# Varying a minibinder against a bacterial Aha1-like protein

Our target is a bacterial protein, the Activator of Hsp90 ATPase homologue 1/2-like C-terminal domain-containing protein.

Here is its sequence: MNSFSAEKSIFIEAPAAKVWDALTNPKLIKQYFFGVDVISDWKVGNPILYKGSWEGKSFEDKGTILEMDPEKRMVCDYWSSFSGLPDTPENRQKITYTLTPKEKGSQLQILQENIPTEKAREDSEKNWGIVLEAMKKLLENEN

And here is the 81-residue minibinder we start from: NEELRELAEEIDEIAENGKGFGGINRARYALEKAERMLEEAEEEGDEEAIEVARRLMRRARRLLRRLFEEGEEARRRRRRQ

A model of the two together, with the target as the first chain:
């Protein structure tokens, strides 16, 4: 059983509605997620796909929307084509987005669970740090 | 020069530990940072920094190529099943 978890939090000086739009709007995601295309109707039970490409090569990661409470919480499972593991329920990771309004902005927390190794956990934590900082810059420049 | 050394260390760490989407994203970020540092070095006329930044860009591009090739191989194994 894979048991490592990564967590990152960030405070963004923007209303919860704007932060939520950034989490669920493919045009914004493409900007702060360094060109990744996201395809989803954001409905519980339906898929979410993440697509990227470089020099004629491409990747696709996927998941399912498990919970959706707009402007508050979203939970997805997640499987990567890079994992080397078969796509089974036991091998899927879980990503939880928790958004809490605060006096001058919003606190966003990302929790990613069931990561198979400590090295992958560390890589995930660093990746989220870069992504969240990019999101903060994007949204605070719009204010 | 300290910034270039830190970037070199980040690229090495990604090469050793980076995998999949996260590794690719971090490597793309590193390449973008090296490109900005090259622009700054060119504006300043700093020949040593120019050469180092160019070297880091080449390393980041090779890393990205490797990571994407690993992803394509993983997809090929999945499709064959």

Every structure and every effect on binding here is a computed prediction, not a measurement.

## 1. Arg26→Trp

We begin in the binder's second helix with Arg26→Trp. The arginine forms a salt bridge with the target's Asp123 and lies against Lys126, Asn127 and Ile130. Predicted binding is impaired, so we keep the starting design. This candidate cannot be placed on the target with confidence, perhaps because a rigid, neutral ring cannot replace that charge pairing.

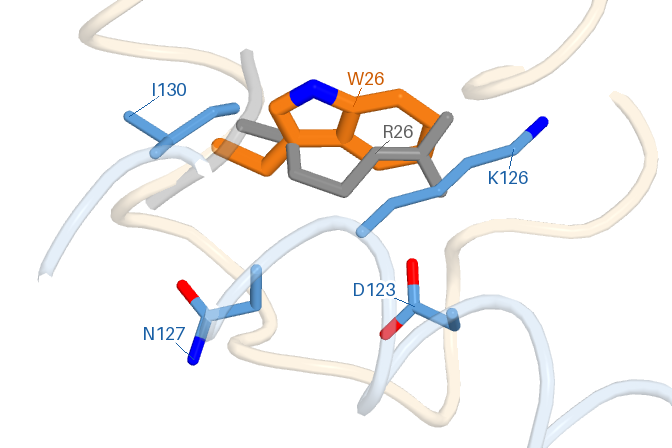
Arg26→Trp laid onto the earlier pose, with the old side chain gray, the new one orange, and target Asp123, Lys126, Asn127 and Ile130 blue. Only one of the repeated predictions is pictured each time, with dashes for its possible hydrogen bonds; some don't hold up in repeat predictions, and the text doesn't count them.

## 2. Arg28→Thr

On the same helix, Arg28→Thr replaces a side chain that hydrogen-bonds to the backbone of the target's Ser53. This candidate is predicted to be about as good a binder as the start, which we keep. Threonine rests against the target's Phe34 instead, possibly an even trade.

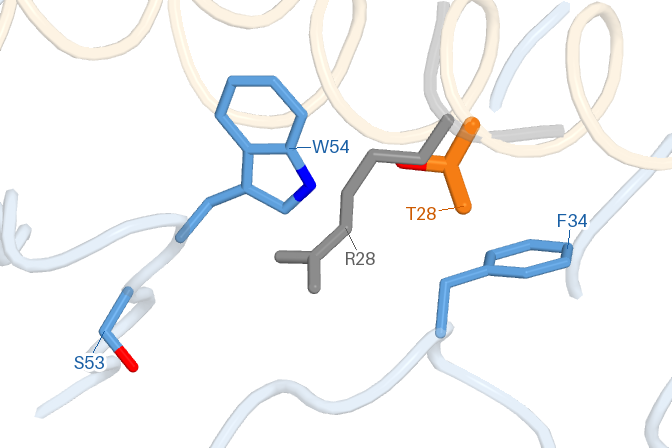
Arg28→Thr beside target Phe34, Ser53 and Trp54.

## 3. Gly18→Ala

Now take Gly18→Ala, in a binder loop, where the glycine only grazes the target's Asp123. The binder bearing it is expected to engage the target about as tightly as the start does, so glycine stays.

The pose shifts, though. Backbone hydrogen bonds form with the target's Asp123 and Lys119, while binder Glu13 loses its salt bridge to target Lys126. The gains and losses may cancel.

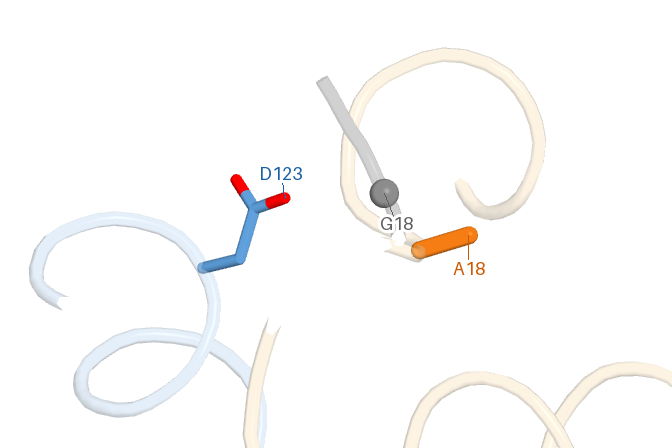
Gly18→Ala beside target Asp123.

## 4. Arg78→Ala

Near the end of the binder's third helix, Arg78→Ala shortens a side chain that leans on the target's Trp79. Predicted binding is higher, and this becomes the best design so far.

Alanine sits against the target's Gly84. Binder Phe68 and Arg75 now reach target Phe82, and binder Gln81 meets target Pro86. A small side chain probably lets the helix settle closer to this target loop.

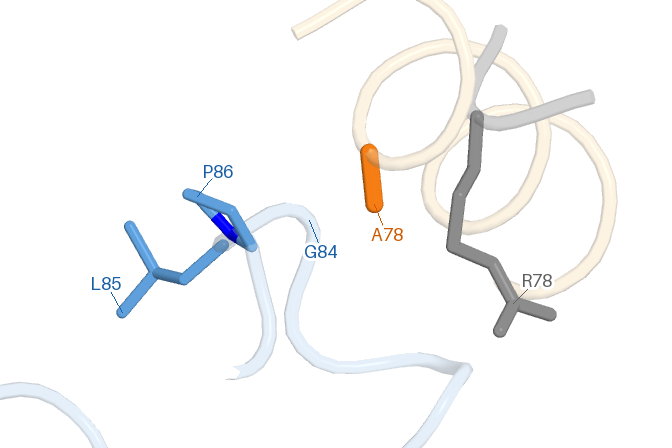
Arg78→Ala with the old binder laid onto the new pose, near target Gly84, Leu85 and Pro86.

## 5. Arg75→Leu

One turn back, we have Arg75→Leu. This arginine hydrogen-bonds to the backbone of the target's Ser58 and touches Ser81 and Phe82. Modelled binding is roughly preserved, and we keep arginine. Leucine holds on to Ser81 alone, but binder Phe21 gains contact with the target strand from Tyr50 to Gly52, which may compensate.

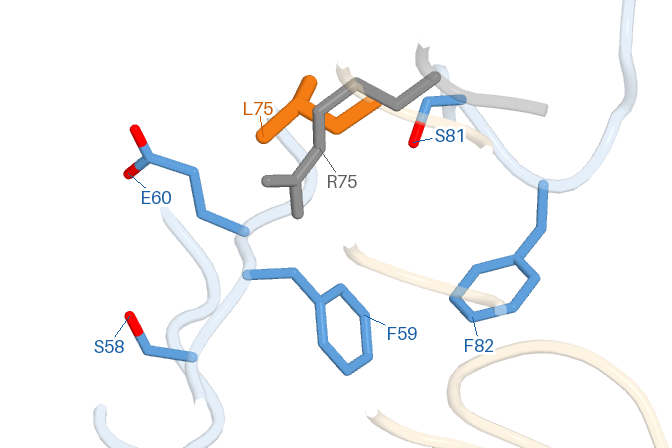
Arg75→Leu near target Ser58, Ser81 and Phe82.

## 6. Arg26→Glu

Arg26→Glu reverses the charge of the second-helix residue that pairs with the target's Asp123 and lies close to its positive Lys126. The candidate is predicted to be a worse binder than the best design so far, and we leave it behind.

No reliable pose emerges. Glutamate might suit Lys126, but it would probably repel Asp123. Like tryptophan, it gives up a salt bridge that may matter in this version of the interface.

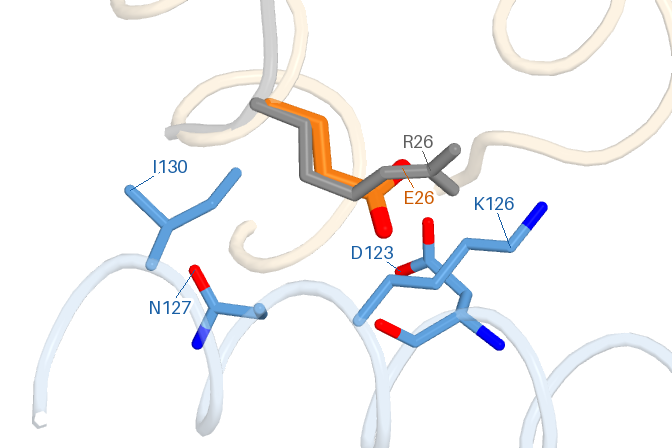
Arg26→Glu laid onto the earlier pose, among target Asp123, Lys126, Asn127 and Ile130.

## 7. Asn25→Ala

Next door, Asn25→Ala replaces a residue that touches the target's Phe34 and hydrogen-bonds to its Asn127. In the prediction, this binder engages the target far more tightly than the best design so far, and we carry it forward.

Notice that alanine itself only brushes the target's Phe34, Val36 and Phe59. Binder Phe21 gains contact with target Tyr50, Glu60 and Asp61, while the salt bridges from binder Glu13 and Arg26 disappear. A plausible reading is that the polar amide fits poorly beside this hydrophobic patch, and removing it lets the helix seat better.

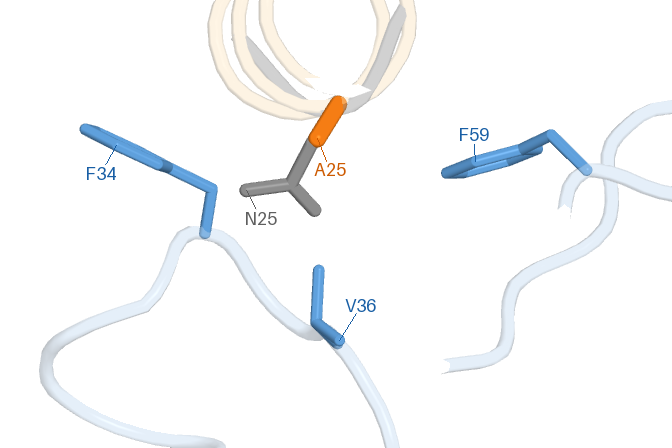
Asn25→Ala with the old binder laid onto the new pose, near target Phe34, Val36 and Phe59.

## 8. Ile24→Trp

Ile24→Trp enlarges a second-helix residue that lies against the target's Phe59 and Phe82. Predicted binding is about steady, so isoleucine stays. Tryptophan keeps those partners and extends to the target's Gly52, Ser53 and Trp54. But binder Phe68 loses its contact with Trp54, so the packing may simply be redistributed.

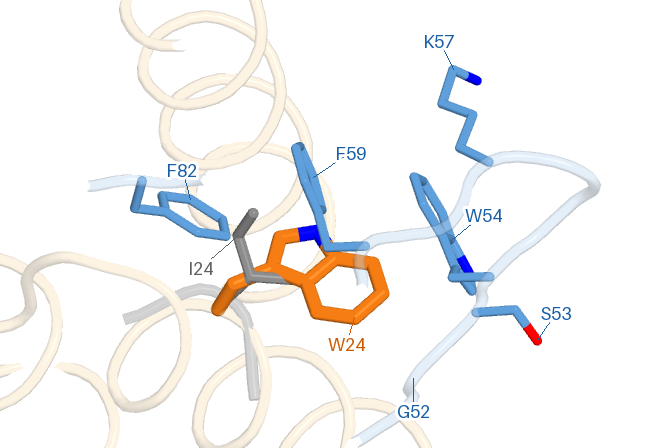
Ile24→Trp among target Gly52, Ser53, Trp54, Phe59 and Phe82.

## 9. Gly71→Tyr

In the third helix, Gly71→Tyr puts a ring where the binder scarcely reaches the target's Phe82. Computed binding is essentially preserved, and we keep glycine. Tyrosine meets the target's Phe59 and Phe82 and hydrogen-bonds to the backbone of Glu60. The contacts don't explain why this brings no benefit.

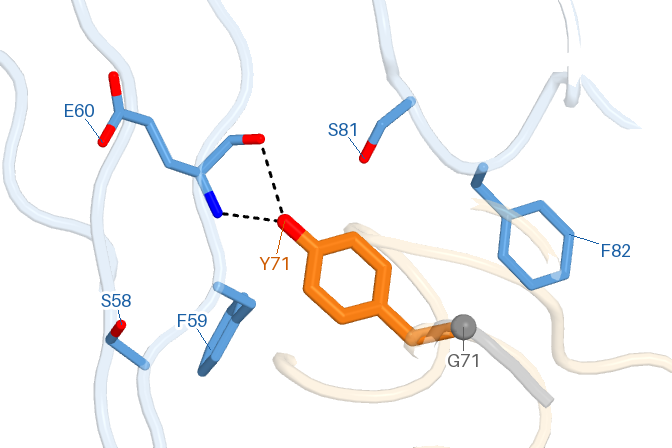
Gly71→Tyr near target Phe59, Glu60 and Phe82.

## 10. Arg75→Ala

With Arg75→Ala, we trim the third-helix arginine that touches the target's Ser81 and Phe82. The candidate is expected to bind about as well as the best design so far, which stands. Alanine retains only Ser81, just as leucine does, suggesting that the long, charged side chain contributes little.

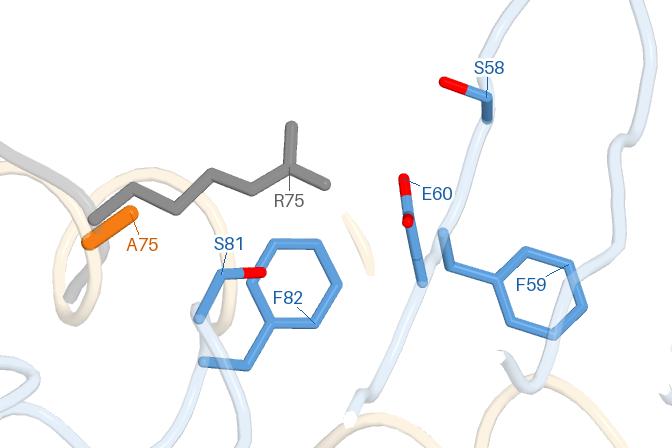
Arg75→Ala near target Ser58, Ser81 and Phe82.

## 11. Gly22→Leu

Back in the second helix, Gly22→Leu changes a position with no consistent target contact. The resulting binder is predicted to engage the target more tightly, and it becomes the best design so far.

Leucine nestles against the target's Phe33, Phe34, Asn127 and Val131. It likely fills a mostly hydrophobic space between a target loop and helix that glycine leaves empty.

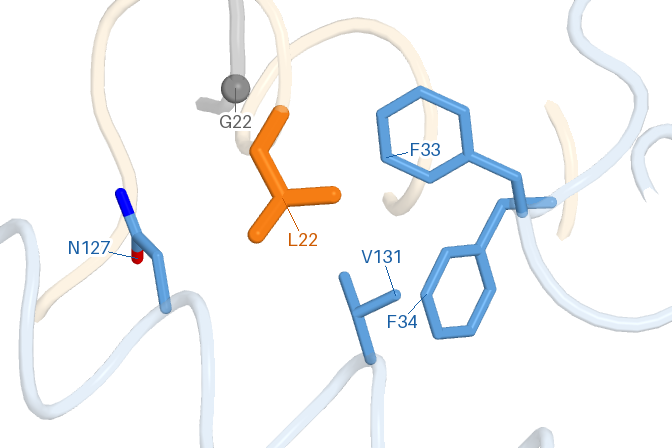
Gly22→Leu among target Phe33, Phe34, Asn127 and Val131.

## 12. Phe68→Trp

Phe68→Trp enlarges the third-helix ring that rests on the target's Trp54, Lys57 and Phe59. Modelled binding holds roughly steady, so phenylalanine stays. Tryptophan adds the target's Phe82, but binder Ala25 and Arg28 lose touch with target Phe59, possibly offsetting the gain.

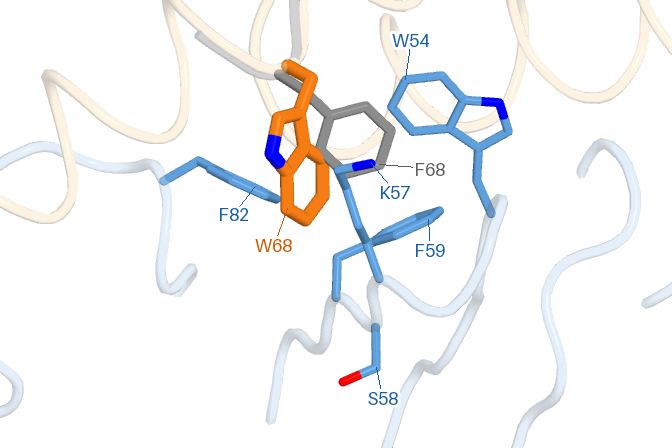
Phe68→Trp among target Trp54, Lys57, Phe59 and Phe82.

## 13. Lys19→Glu

What about Lys19→Glu? This lysine, in a binder loop, forms a salt bridge with the target's Asp123. Predicted binding is more or less preserved, and we keep lysine. Glutamate brings like charges together at no evident cost, perhaps because water screens them here.

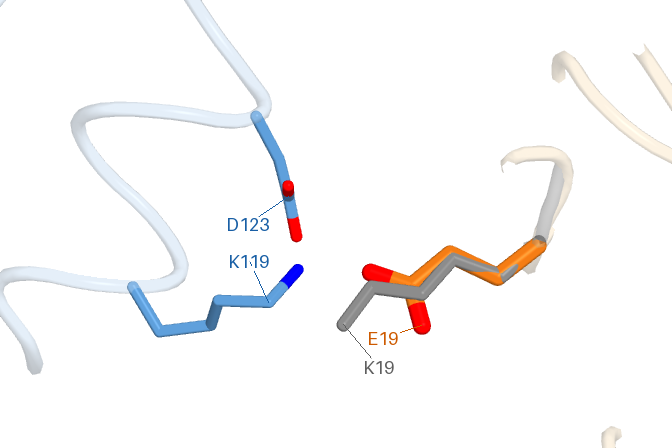
Lys19→Glu near target Lys119 and Asp123.

## 14. Phe21→Arg

Phe21→Arg replaces a second-helix ring surrounded by the target's Phe33, Val36, Tyr50, Phe59, Glu60 and Asp61. The candidate is predicted to be a far worse binder than the best design so far, and we set it aside.

Arginine keeps most of those neighbours, even adding a salt bridge to the target's Asp61 and a hydrogen bond to its Tyr78. Those bonds probably cannot repay the cost of losing the ring and burying a charge in a largely hydrophobic pocket.

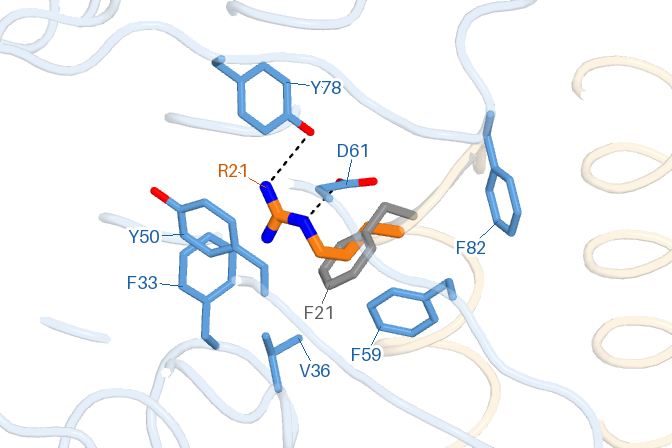
Phe21→Arg among target Phe33, Val36, Tyr50, Phe59, Asp61 and Tyr78.

## 15. Phe68→Met

Phe68→Met puts a flexible chain in place of the third-helix ring touching the target's Trp54, Lys57 and Phe59. This binder is expected to hold the target about as tightly as the best design so far, which we keep. Methionine retains only Lys57. Taken with the tryptophan candidate, that suggests the position tolerates different large hydrophobic side chains.

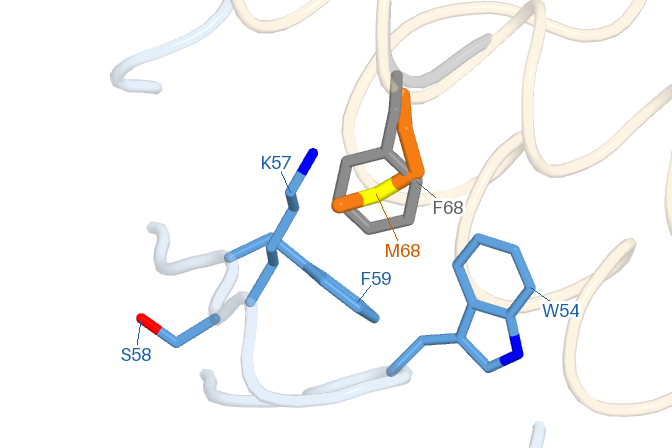
Phe68→Met near target Trp54, Lys57 and Phe59.

## 16. Leu22→Met

Now consider Leu22→Met, where the binder's second helix meets the target's Phe33, Phe34, Asn127 and Val131. Computed binding is about steady, and leucine stays. Methionine touches the same residues, so hydrophobic bulk seems to matter more than exact shape.

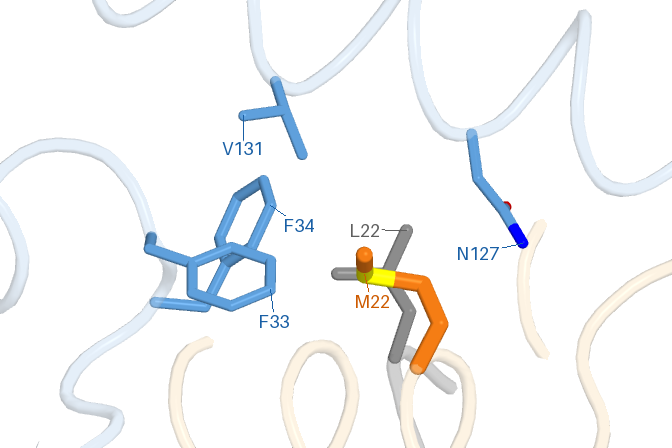
Leu22→Met among target Phe33, Phe34, Asn127 and Val131.

## 17. Tyr29→Leu

Further along that helix, Tyr29→Leu replaces a ring lying against the target's Phe34. Predicted binding is impaired, so we keep tyrosine. Leucine still touches Phe34, and binder Arg61 gains a salt bridge with target Glu55, so the contacts don't account for the drop. Possibly Phe34 pairs better with another aromatic ring.

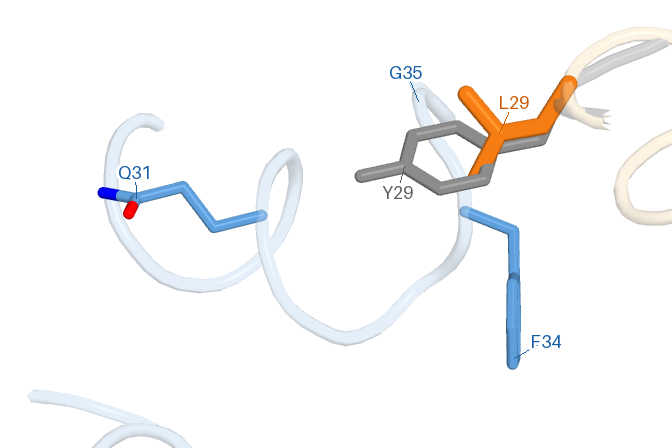
Tyr29→Leu beside target Gln31, Phe34 and Gly35.

## 18. Lys19→Asp

Lys19→Asp puts a short acid in place of the binder loop lysine paired with the target's Asp123. The candidate is modelled as about as good a binder as the best design so far, and lysine stays. Like glutamate, aspartate sits near Asp123 without an apparent penalty, suggesting that this salt bridge adds little.

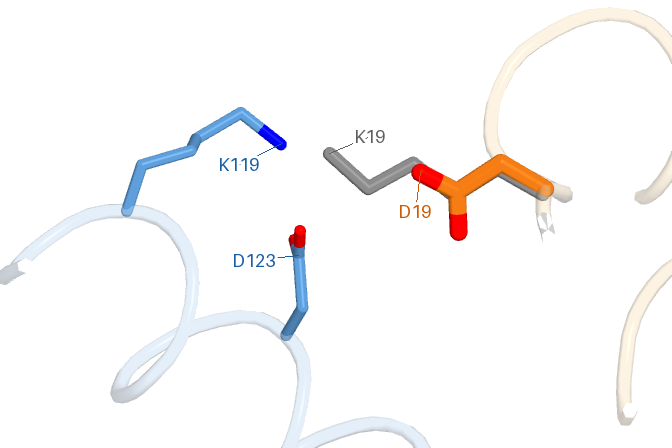
Lys19→Asp near target Lys119 and Asp123.

## What this target wants from a binder

The best design overall combines Gly22→Leu, Asn25→Ala and Arg78→Ala. It is predicted to bind far better than the start, with a confidently modelled interface.

Here is its sequence: NEELRELAEEIDEIAENGKGFLGIARARYALEKAERMLEEAEEEGDEEAIEVARRLMRRARRLLRRLFEEGEEARRRARRQ

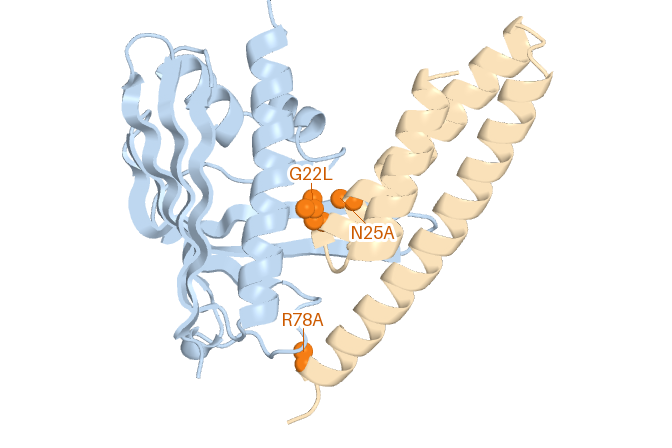
The whole final complex, with the target pale blue, the binder pale orange and the side chains that differ from the start as orange spheres.

So what do the predictions favor? Chiefly, a close hydrophobic fit along the binder's second helix. That means phenylalanine at 21 for the pocket around the target's Tyr50 and Phe59, leucine or methionine at 22, and tyrosine over leucine at 29. They also favor small side chains where the binder comes close: alanine at 25, beside the target's Phe59, and at 78, against its Gly84 and Leu85.

Binder positions 24 and 68 accept other large hydrophobic residues, though extra bulk brings no predicted gain, and positions 19 and 75 need no positive charge. Arginine is the safer choice at binder position 26, although tryptophan and glutamate are compared with it only in designs where it still pairs with target Asp123.

Finally, the predictions argue against burying a charge at binder position 21, and against assuming that a hydrogen bond or salt bridge justifies a polar side chain on this target's hydrophobic patch.